Researcher: The target is an Imm1 family immunity protein from Actinomyces: MTERKDADMSAKHTVSWDDESGGHDSTESVDTIDLLIRKLNGLSRNCVMIFDDPQTIGVGGGENGKVIVYRTEDGATFYNLIGDQKADGTTELFACGQPGEFPDRTIVDIGIAALAVREFLSGKPSSFVWEMDE

The starting minibinder is: SELTPEQKARKDELLGKVKEKLKEMKKNFFGELSELAQNALLKFLEAVEKGKSESSITQRLIFFSQLVYRFGSAEEKEKIDEVIDLYFQARAVN

Structure prediction before any mutation:
């Protein structure tokens, strides 16, 4: 039986994540990754990075339930998850150990981020908008 | 930006130090890095050199630094800590 990425919710992925004791690396199911994303708080838990070869997906933030989500295949071209395409401003988020000003259109609710990541890991065509950032 | 000339000079100096440290990392560690980390380093350095937006630079810093923390040697981790400290100082100029 050949494994099918889009049908295997028990598939494991290498993930880097943080909590009060520091940074961790582990191999986790999609359901556990979903929980790690939903636990982001912008303080002790501010980064989840998922390695789904050839893709790397990052989720950063969590303050007030807001995060950024990006993916990259090569470390050079990045795609950012877009929430409100018409939002015209920036907001500071503490994401993956760094404070940064991010375009409001790239800041999404944690729940949306978790759904987008789950969809992406399933291998199905995306129902979310991703914007290339060169 | 509402920076005074002195504040702008300090920020530019700090960003210059960030660039210099990244060039040092490239010179000393490039061959040890995975292809993914090599690309991330080059893009981070390029973003700083071209004066890209803060969000773009911060995103490249985040990605590269996480690869270094996950996969890097103690020396590479020490160097990225220095880069992050300098970048944070540059961002904090006001």
């Amino acid at each position: 039986m050949t494994e099918r990425k889009d049908a295997d919710m028990s598939a494991k992925h290498t993930v880097s994540w943080d909590d009060e004791s520091g940074g961790h690396d582990s191999t986790e199911s999609v359901d556990t990754i979903d929980l790690l994303i939903r636990k982001l708080n912008g303080l002790s838990r501010n980064c989840v990075m998922i390695f789904d070869d050839p893709q790397t997906i990052g989720v950063g933030g969590g303050e007030n339930g807001k995060v950024i989500v990006y993916r990259t295949e090569d470390g050079a071209t990045f795609y950012n998850l877009i929430g409100d395409q018409k939002a015209d401003g920036t907001t500071e988020l503490f994401a993956c150990g760094q404070p940064g000003e991010f375009p409001d259109r790239t800041i999404v609710d944690i729940g949306i981020a978790a759904l987008a990541v789950r969809e992406f890991l399933s291998g199905k065509p995306s129902s979310f908008v991703w914007e290339m950032d060169e | 930006s509402e920076l005074t000339p002195e504040q702008k000079a300090r920020k530019d100096e700090l960003l210059g130090k960030v660039k210099e440290k990244l060039k040092e990392m490239k010179k000393n560690f490039f061959g040890e890095l995975s292809e993914l980390a090599q690309n991330a380093l080059l893009k981070f350095l390029e973003a700083v050199e071209k004066g890209k937006s803060e969000s773009s630079i911060t995103q490249r810093l985040i990605f590269f630094s996480q690869l270094v923390y996950r996969f890097g040697s103690a020396e590479e981790k020490e160097k990225i800590d220095e880069v992050i400290d300098l970048y944070f100082q540059a961002r904090a100029v006001n």

Modeller: Every structure and outcome here is a computational prediction, not an assay result.

Researcher: I'm tempted to drop the first swap, asparagine in place of binder Lys52. Would I miss a better predicted binder?

Modeller: No, predicted binding is about the same. This loop position loses its hydrogen bond to the backbone of target Glu134, apparently at little cost. The start remains our template, the best design so far.

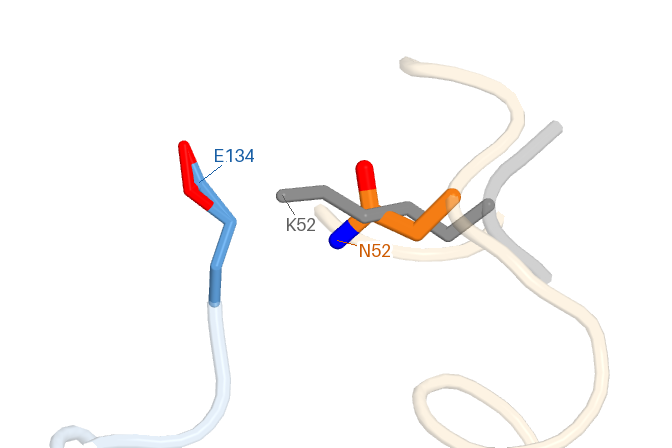
Asparagine (orange) in place of Lys52 (gray), with target Glu134 (blue). Each close-up shows one of several predicted models, with close polar atoms joined by dashes; the discussion ignores those that don't recur across predictions.

Researcher: With alanine in place of Gln59, phenylalanine in place of Ile62 and glutamine in place of Ala92, is predicted binding worse?

Modeller: Yes, far worse, with no reliable bound arrangement. In helix 3, Gln59 had hydrogen-bonded to target Asn80, and Ile62 had fitted against target Ala95, Cys96 and Gln98. A ring may crowd that site, but no swap is isolated.

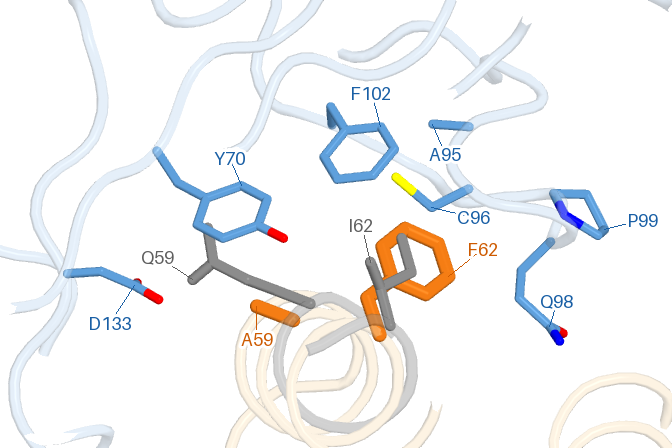
Phenylalanine in place of Ile62 and alanine in place of Gln59, with target Tyr70, Cys96 and Gln98.

Researcher: Does tryptophan in place of Lys43 undermine the template?

Modeller: Yes, predicted binding weakens. From helix 2, the ring reaches beyond target Ala76 to Gly75 and Phe78, but binder Lys52, Arg60 and Arg91 each lose a polar contact. Its bulk may shift the binder.

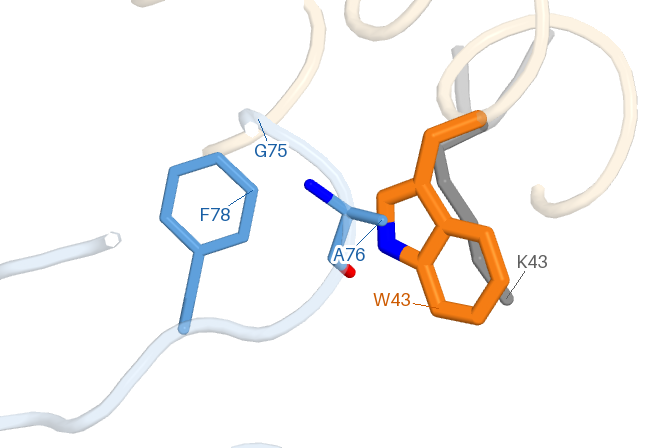
Tryptophan in place of Lys43, with target Gly75, Ala76 and Phe78.

Researcher: Would skipping serine in place of Phe63 mean missing an improvement?

Modeller: No, drop it; predicted binding falls sharply, and the binder cannot be placed with confidence. The helix 3 ring had nestled among target Met49, Thr56, Tyr70, Thr72, Gly75 and Phe78. A small polar group probably suits that largely nonpolar pocket poorly.

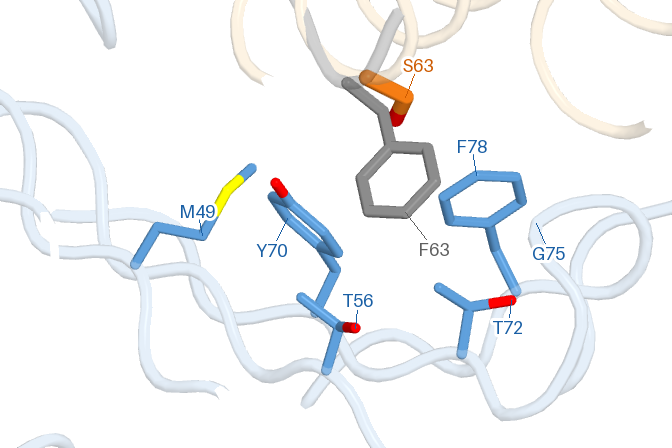
Serine in place of Phe63, overlaid on the template's pose, with target Met49, Tyr70 and Phe78.

Researcher: Is the variant with arginine in place of Ile84 expected to bind worse?

Modeller: No, better, as modelled. Isoleucine only grazes target Gln98, while arginine reaches from helix 4 to hydrogen-bond with the backbone of target Gly97. Its length and polar tip probably explain the gain. This becomes the template.

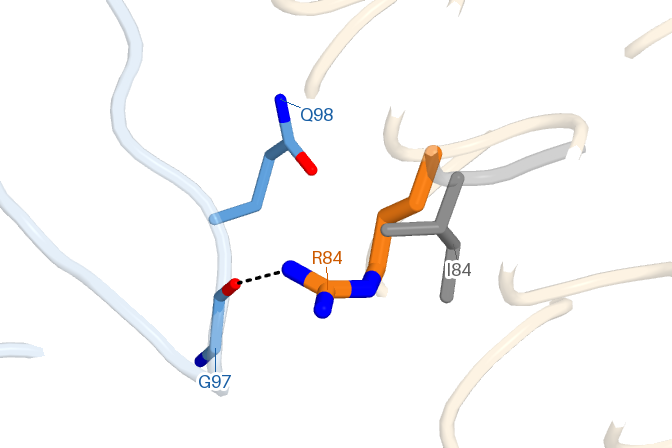
Arginine in place of Ile84, with target Gly97 and Gln98.

Researcher: Do histidine in place of Ser55 and threonine in place of Phe63 undermine the new template?

Modeller: Yes, predicted binding is far worse. His55, in helix 3, adds contact with target Pro103. Thr63 hydrogen-bonds to target Tyr70 and still meets target Phe78, but gives up the rest of the pocket. Given the serine result, I suspect threonine.

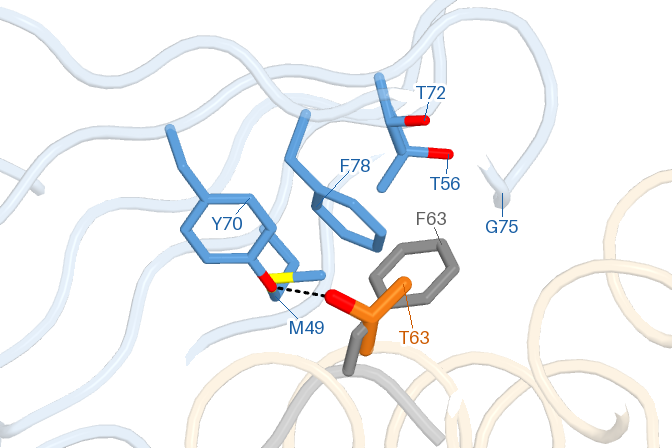
Threonine in place of Phe63, with target Met49, Tyr70 and Phe78.

Researcher: This round puts alanine in place of both Lys43 and Phe63, and leucine in place of Gln59. Would I miss anything by dropping it?

Modeller: Yes, keep it; predicted binding improves, and all three swaps enter the template. Leu59 trades the hydrogen bond to target Asn80 for packing across target Tyr70, Phe78 and Asp133. Ala63 still meets those two rings, while Ala43 hardly reaches the target. Leucine's hydrophobic contact may offset the lost phenylalanine, but the credit can't be divided.

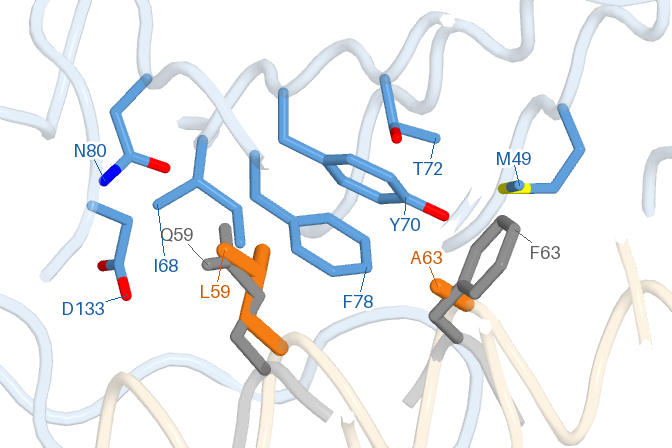
Alanine in place of Phe63 and leucine in place of Gln59, with target Tyr70, Phe78 and Asp133.

Researcher: Is proline in place of Phe88 predicted to weaken binding?

Modeller: No, predicted binding is about equal, so the template stays. Proline often strains a helix, yet it keeps this helix 4 contact with target Pro99. The aromatic ring seems dispensable.

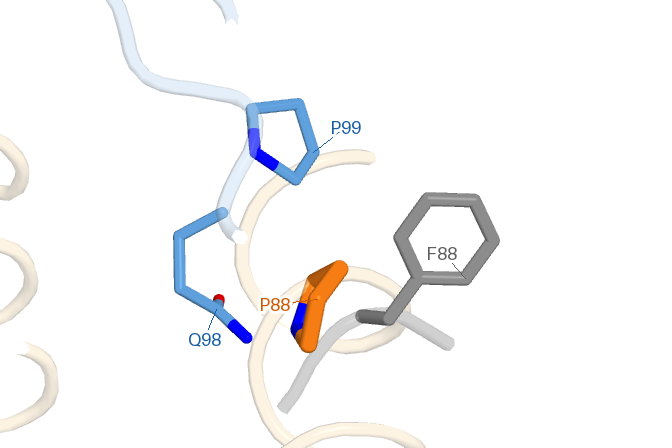
Proline in place of Phe88, with target Gln98 and Pro99.

Researcher: Do lysine in place of Leu36 and arginine in place of Gln66 undermine the template?

Modeller: No, predicted binding keeps pace, and neither is adopted. In helix 2, Lys36 leaves target Asp74 to hydrogen-bond with target Pro54 and Thr56. In helix 3, Arg66 adds a salt bridge to target Asp18 and a hydrogen bond to target Ser16. The contacts don't explain the lack of gain.

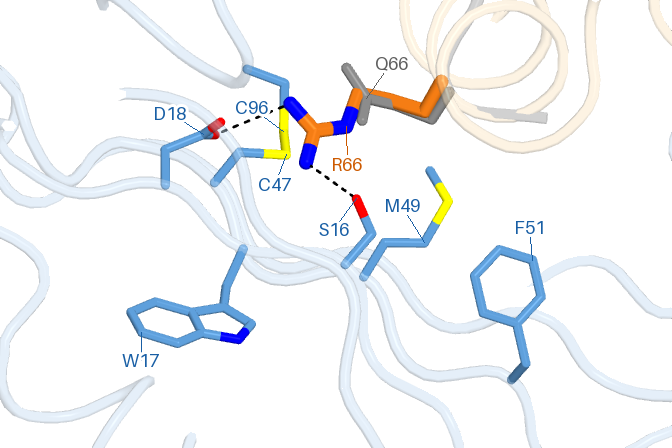
Arginine in place of Gln66, with target Ser16, Asp18 and Met49.

Researcher: If I drop isoleucine in place of Ala43, do I miss an improvement?

Modeller: No, modelled binding is about the same, and alanine stays. Isoleucine rests against target Ala76 and Phe78, but binder Ile62 loses target Gln98, perhaps cancelling the benefit.

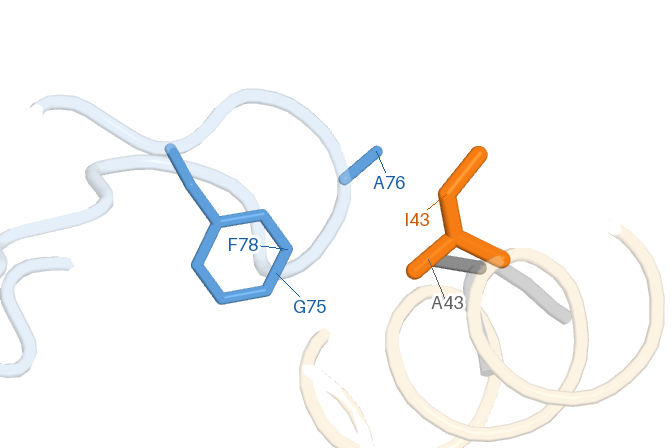
Isoleucine in place of Ala43, with target Gly75, Ala76 and Phe78.

Researcher: With threonine in place of Ile62 and methionine in place of Phe71, should I expect weaker binding?

Modeller: Yes, that is the prediction. Thr62 hydrogen-bonds to target Gln98 but loses target Ala95, and further along helix 3, Met71 lets go of target Phe51. Binder Arg70 also loses its salt bridge to target Asp25. Either swap could be responsible.

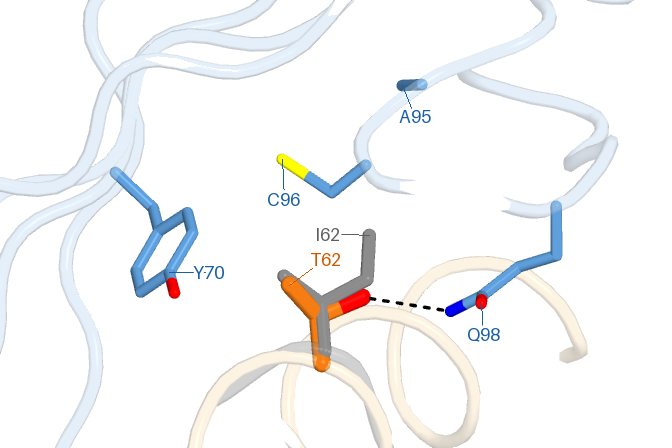
Threonine in place of Ile62, with target Ala95, Cys96 and Gln98.

Researcher: Do glutamine in place of Leu36, histidine in place of Asn39 and threonine in place of Arg70 undermine the template?

Modeller: No, predicted binding holds level, leaving the template unchanged. Gln36 hydrogen-bonds to target Pro54 and Thr56, while His39 keeps the bond to target Asp74 and adds target Ala76. These helix 2 gains may balance the lost salt bridge to target Asp25.

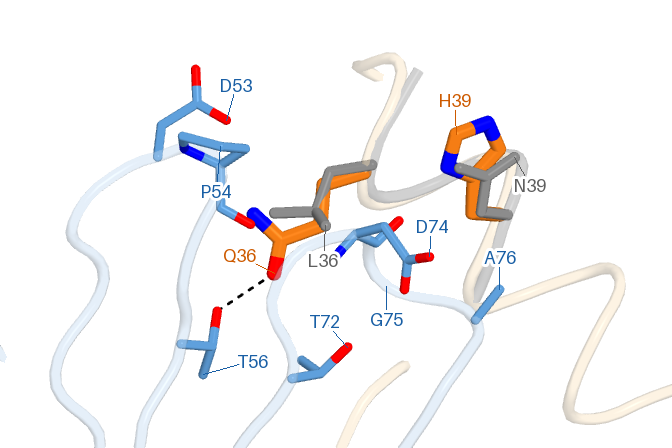
Glutamine in place of Leu36 and histidine in place of Asn39, with target Pro54, Thr56 and Asp74.

Researcher: Would I lose anything by skipping the round with glycine in place of both Ala43 and Arg91, and lysine in place of Leu61?

Modeller: No, drop it; predicted binding declines steeply. Lys61 adds a hydrogen bond to target Gln98, but neither glycine holds a contact. Helix 4 loses its salt bridge to target Glu92 and its bond to the backbone of target Pro99. Flexible glycines may also loosen both helices.

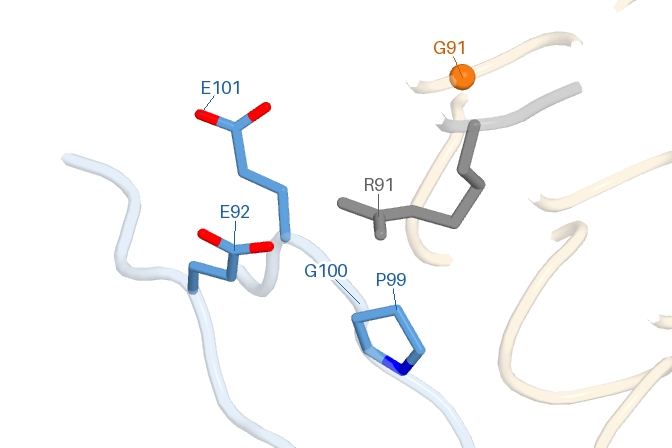
Glycine in place of Arg91, with target Glu92 and Pro99.

Researcher: Is predicted binding worse with asparagine in place of Leu61, alanine in place of Ile62 and lysine in place of Arg70?

Modeller: Yes, it comes out worse. Lys70 preserves the salt bridge to target Asp25, but Asn61 only brushes target Gln98, and Ala62 retains just target Cys96. Thinner packing along helix 3 is a plausible cause.

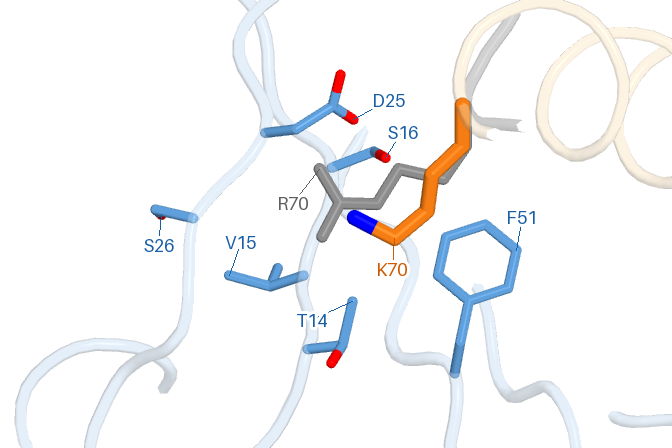
Lysine in place of Arg70, with target Thr14, Asp25 and Phe51.

Researcher: Do tyrosine in place of Leu36 and asparagine in place of Arg84 undermine what the template does well?

Modeller: Yes, computed binding weakens. Tyr36 adds hydrogen bonds to target Thr56 and Thr72, but the shorter Asn84 loses target Gly97, bonding through its own backbone to target Gln98 instead. Binder Leu67 and Phe71 also leave target Phe51. The losses apparently outweigh the gains.

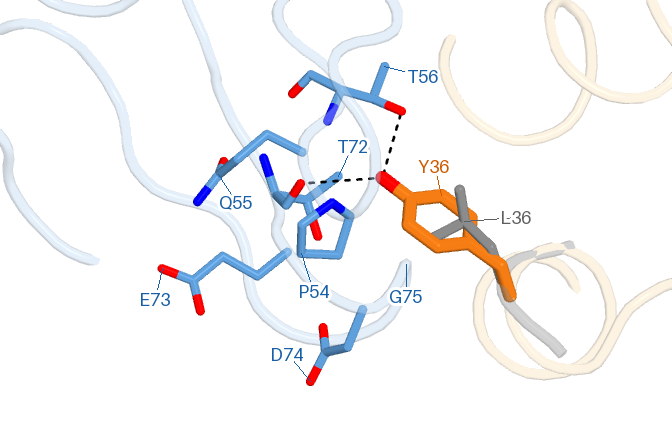
Tyrosine in place of Leu36, with target Thr56, Thr72 and Asp74.

Researcher: I'm tempted to drop the round with phenylalanine in place of Ala63 and asparagine in place of Phe88. Would I miss an improvement?

Modeller: Yes, keep it; it is predicted to bind better and becomes the template. Phe63 refills the pocket, regaining target Met49, Thr56, Thr72 and Gly75. Asn88 exchanges contact with target Pro99 for a hydrogen bond to target Gln98. Both may contribute.

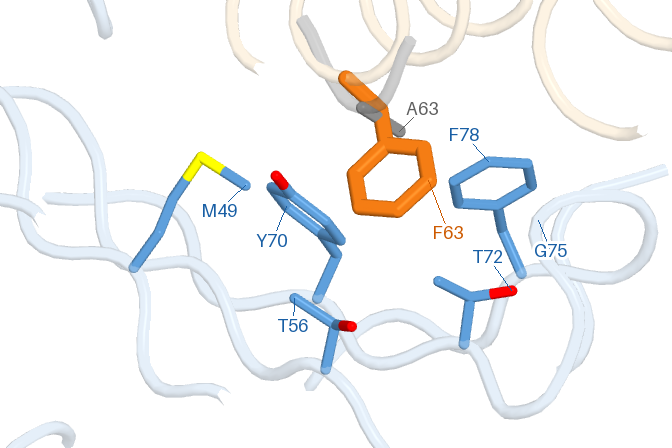
Phenylalanine in place of Ala63, with target Met49, Tyr70 and Phe78.

Researcher: Is the variant with glutamine in place of Ile62 and tryptophan in place of Arg91 expected to bind worse?

Modeller: Yes, worse, as modelled. Gln62 adds a hydrogen bond to the backbone of target Ala95, and Trp91 lies along target Pro99 to Glu101 but cannot form the salt bridge to target Glu92. Losing that charge or burying a polar amide may be the cost.

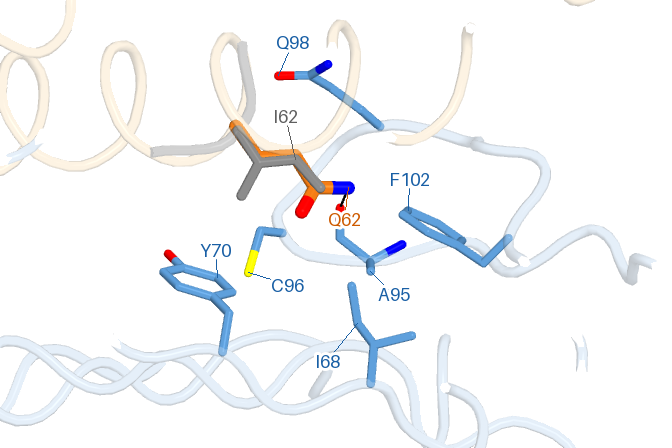
Glutamine in place of Ile62, with target Ala95, Cys96 and Gln98.

Researcher: Do leucine in place of Ala43 and histidine in place of Arg60 undermine the template?

Modeller: Yes, predicted binding declines. In helix 3, His60 still meets target Phe78 but loses the salt bridge and hydrogen bond to target Asp133. Leu43 gains target Gly75, while binder Asn39 loses both that contact and its bond to target Asp74. Either swap may matter.

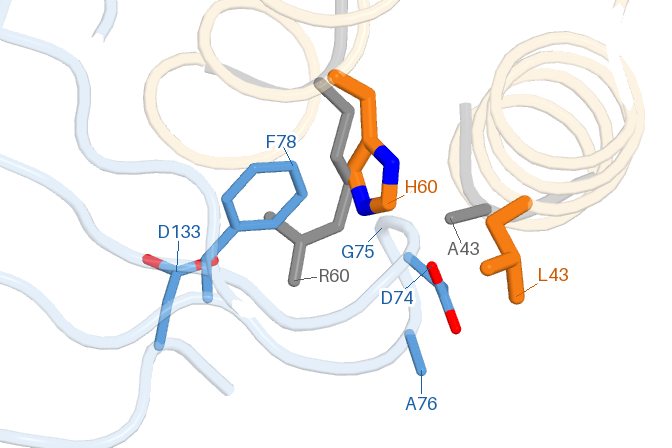
Histidine in place of Arg60 and leucine in place of Ala43, with target Gly75, Phe78 and Asp133.

Researcher: Which design is best overall?

Modeller: The template carrying Ala43, Leu59, Arg84 and Asn88, with Phe63 restored. It has a confidently modelled interface and is predicted to bind far better than the start: SELTPEQKARKDELLGKVKEKLKEMKKNFFGELSELAQNALLAFLEAVEKGKSESSITLRLIFFSQLVYRFGSAEEKEKIDEVRDLYNQARAVN

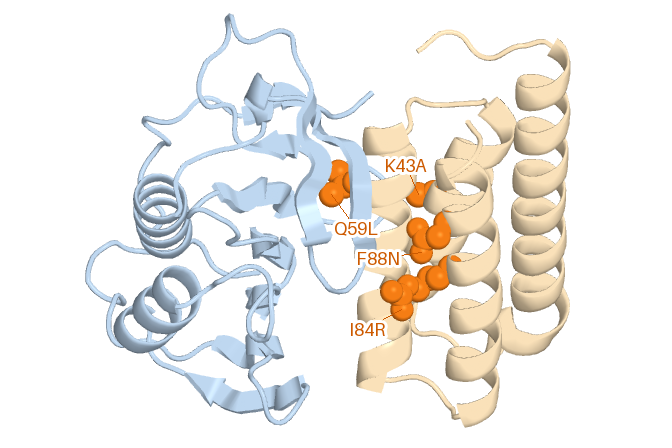
The final complex, with the target pale blue, the binder pale orange and side chains that differ from the start as orange spheres.

Researcher: What does this target want from a binder?

Modeller: The predictions favor a hydrophobic centre on helix 3: Leu59 and Phe63 against target Tyr70 and Phe78, and Ile62 against target Ala95, Cys96 and Gln98. Around it they favor long, positive side chains: Arg60 for target Asp133, Arg91 for target Glu92 and Arg84 for the backbone of target Gly97. Much of this rests on combined swaps. Binder positions 52, 70 and 88 appear more tolerant.

The predictions argue against small polar residues at binder position 63, tryptophan at 43 and glycines in the contacting helices, and every variant replacing Ile62 fares worse. They favor keeping the central packing and its neighbouring salt bridges over trading them for extra hydrogen bonds.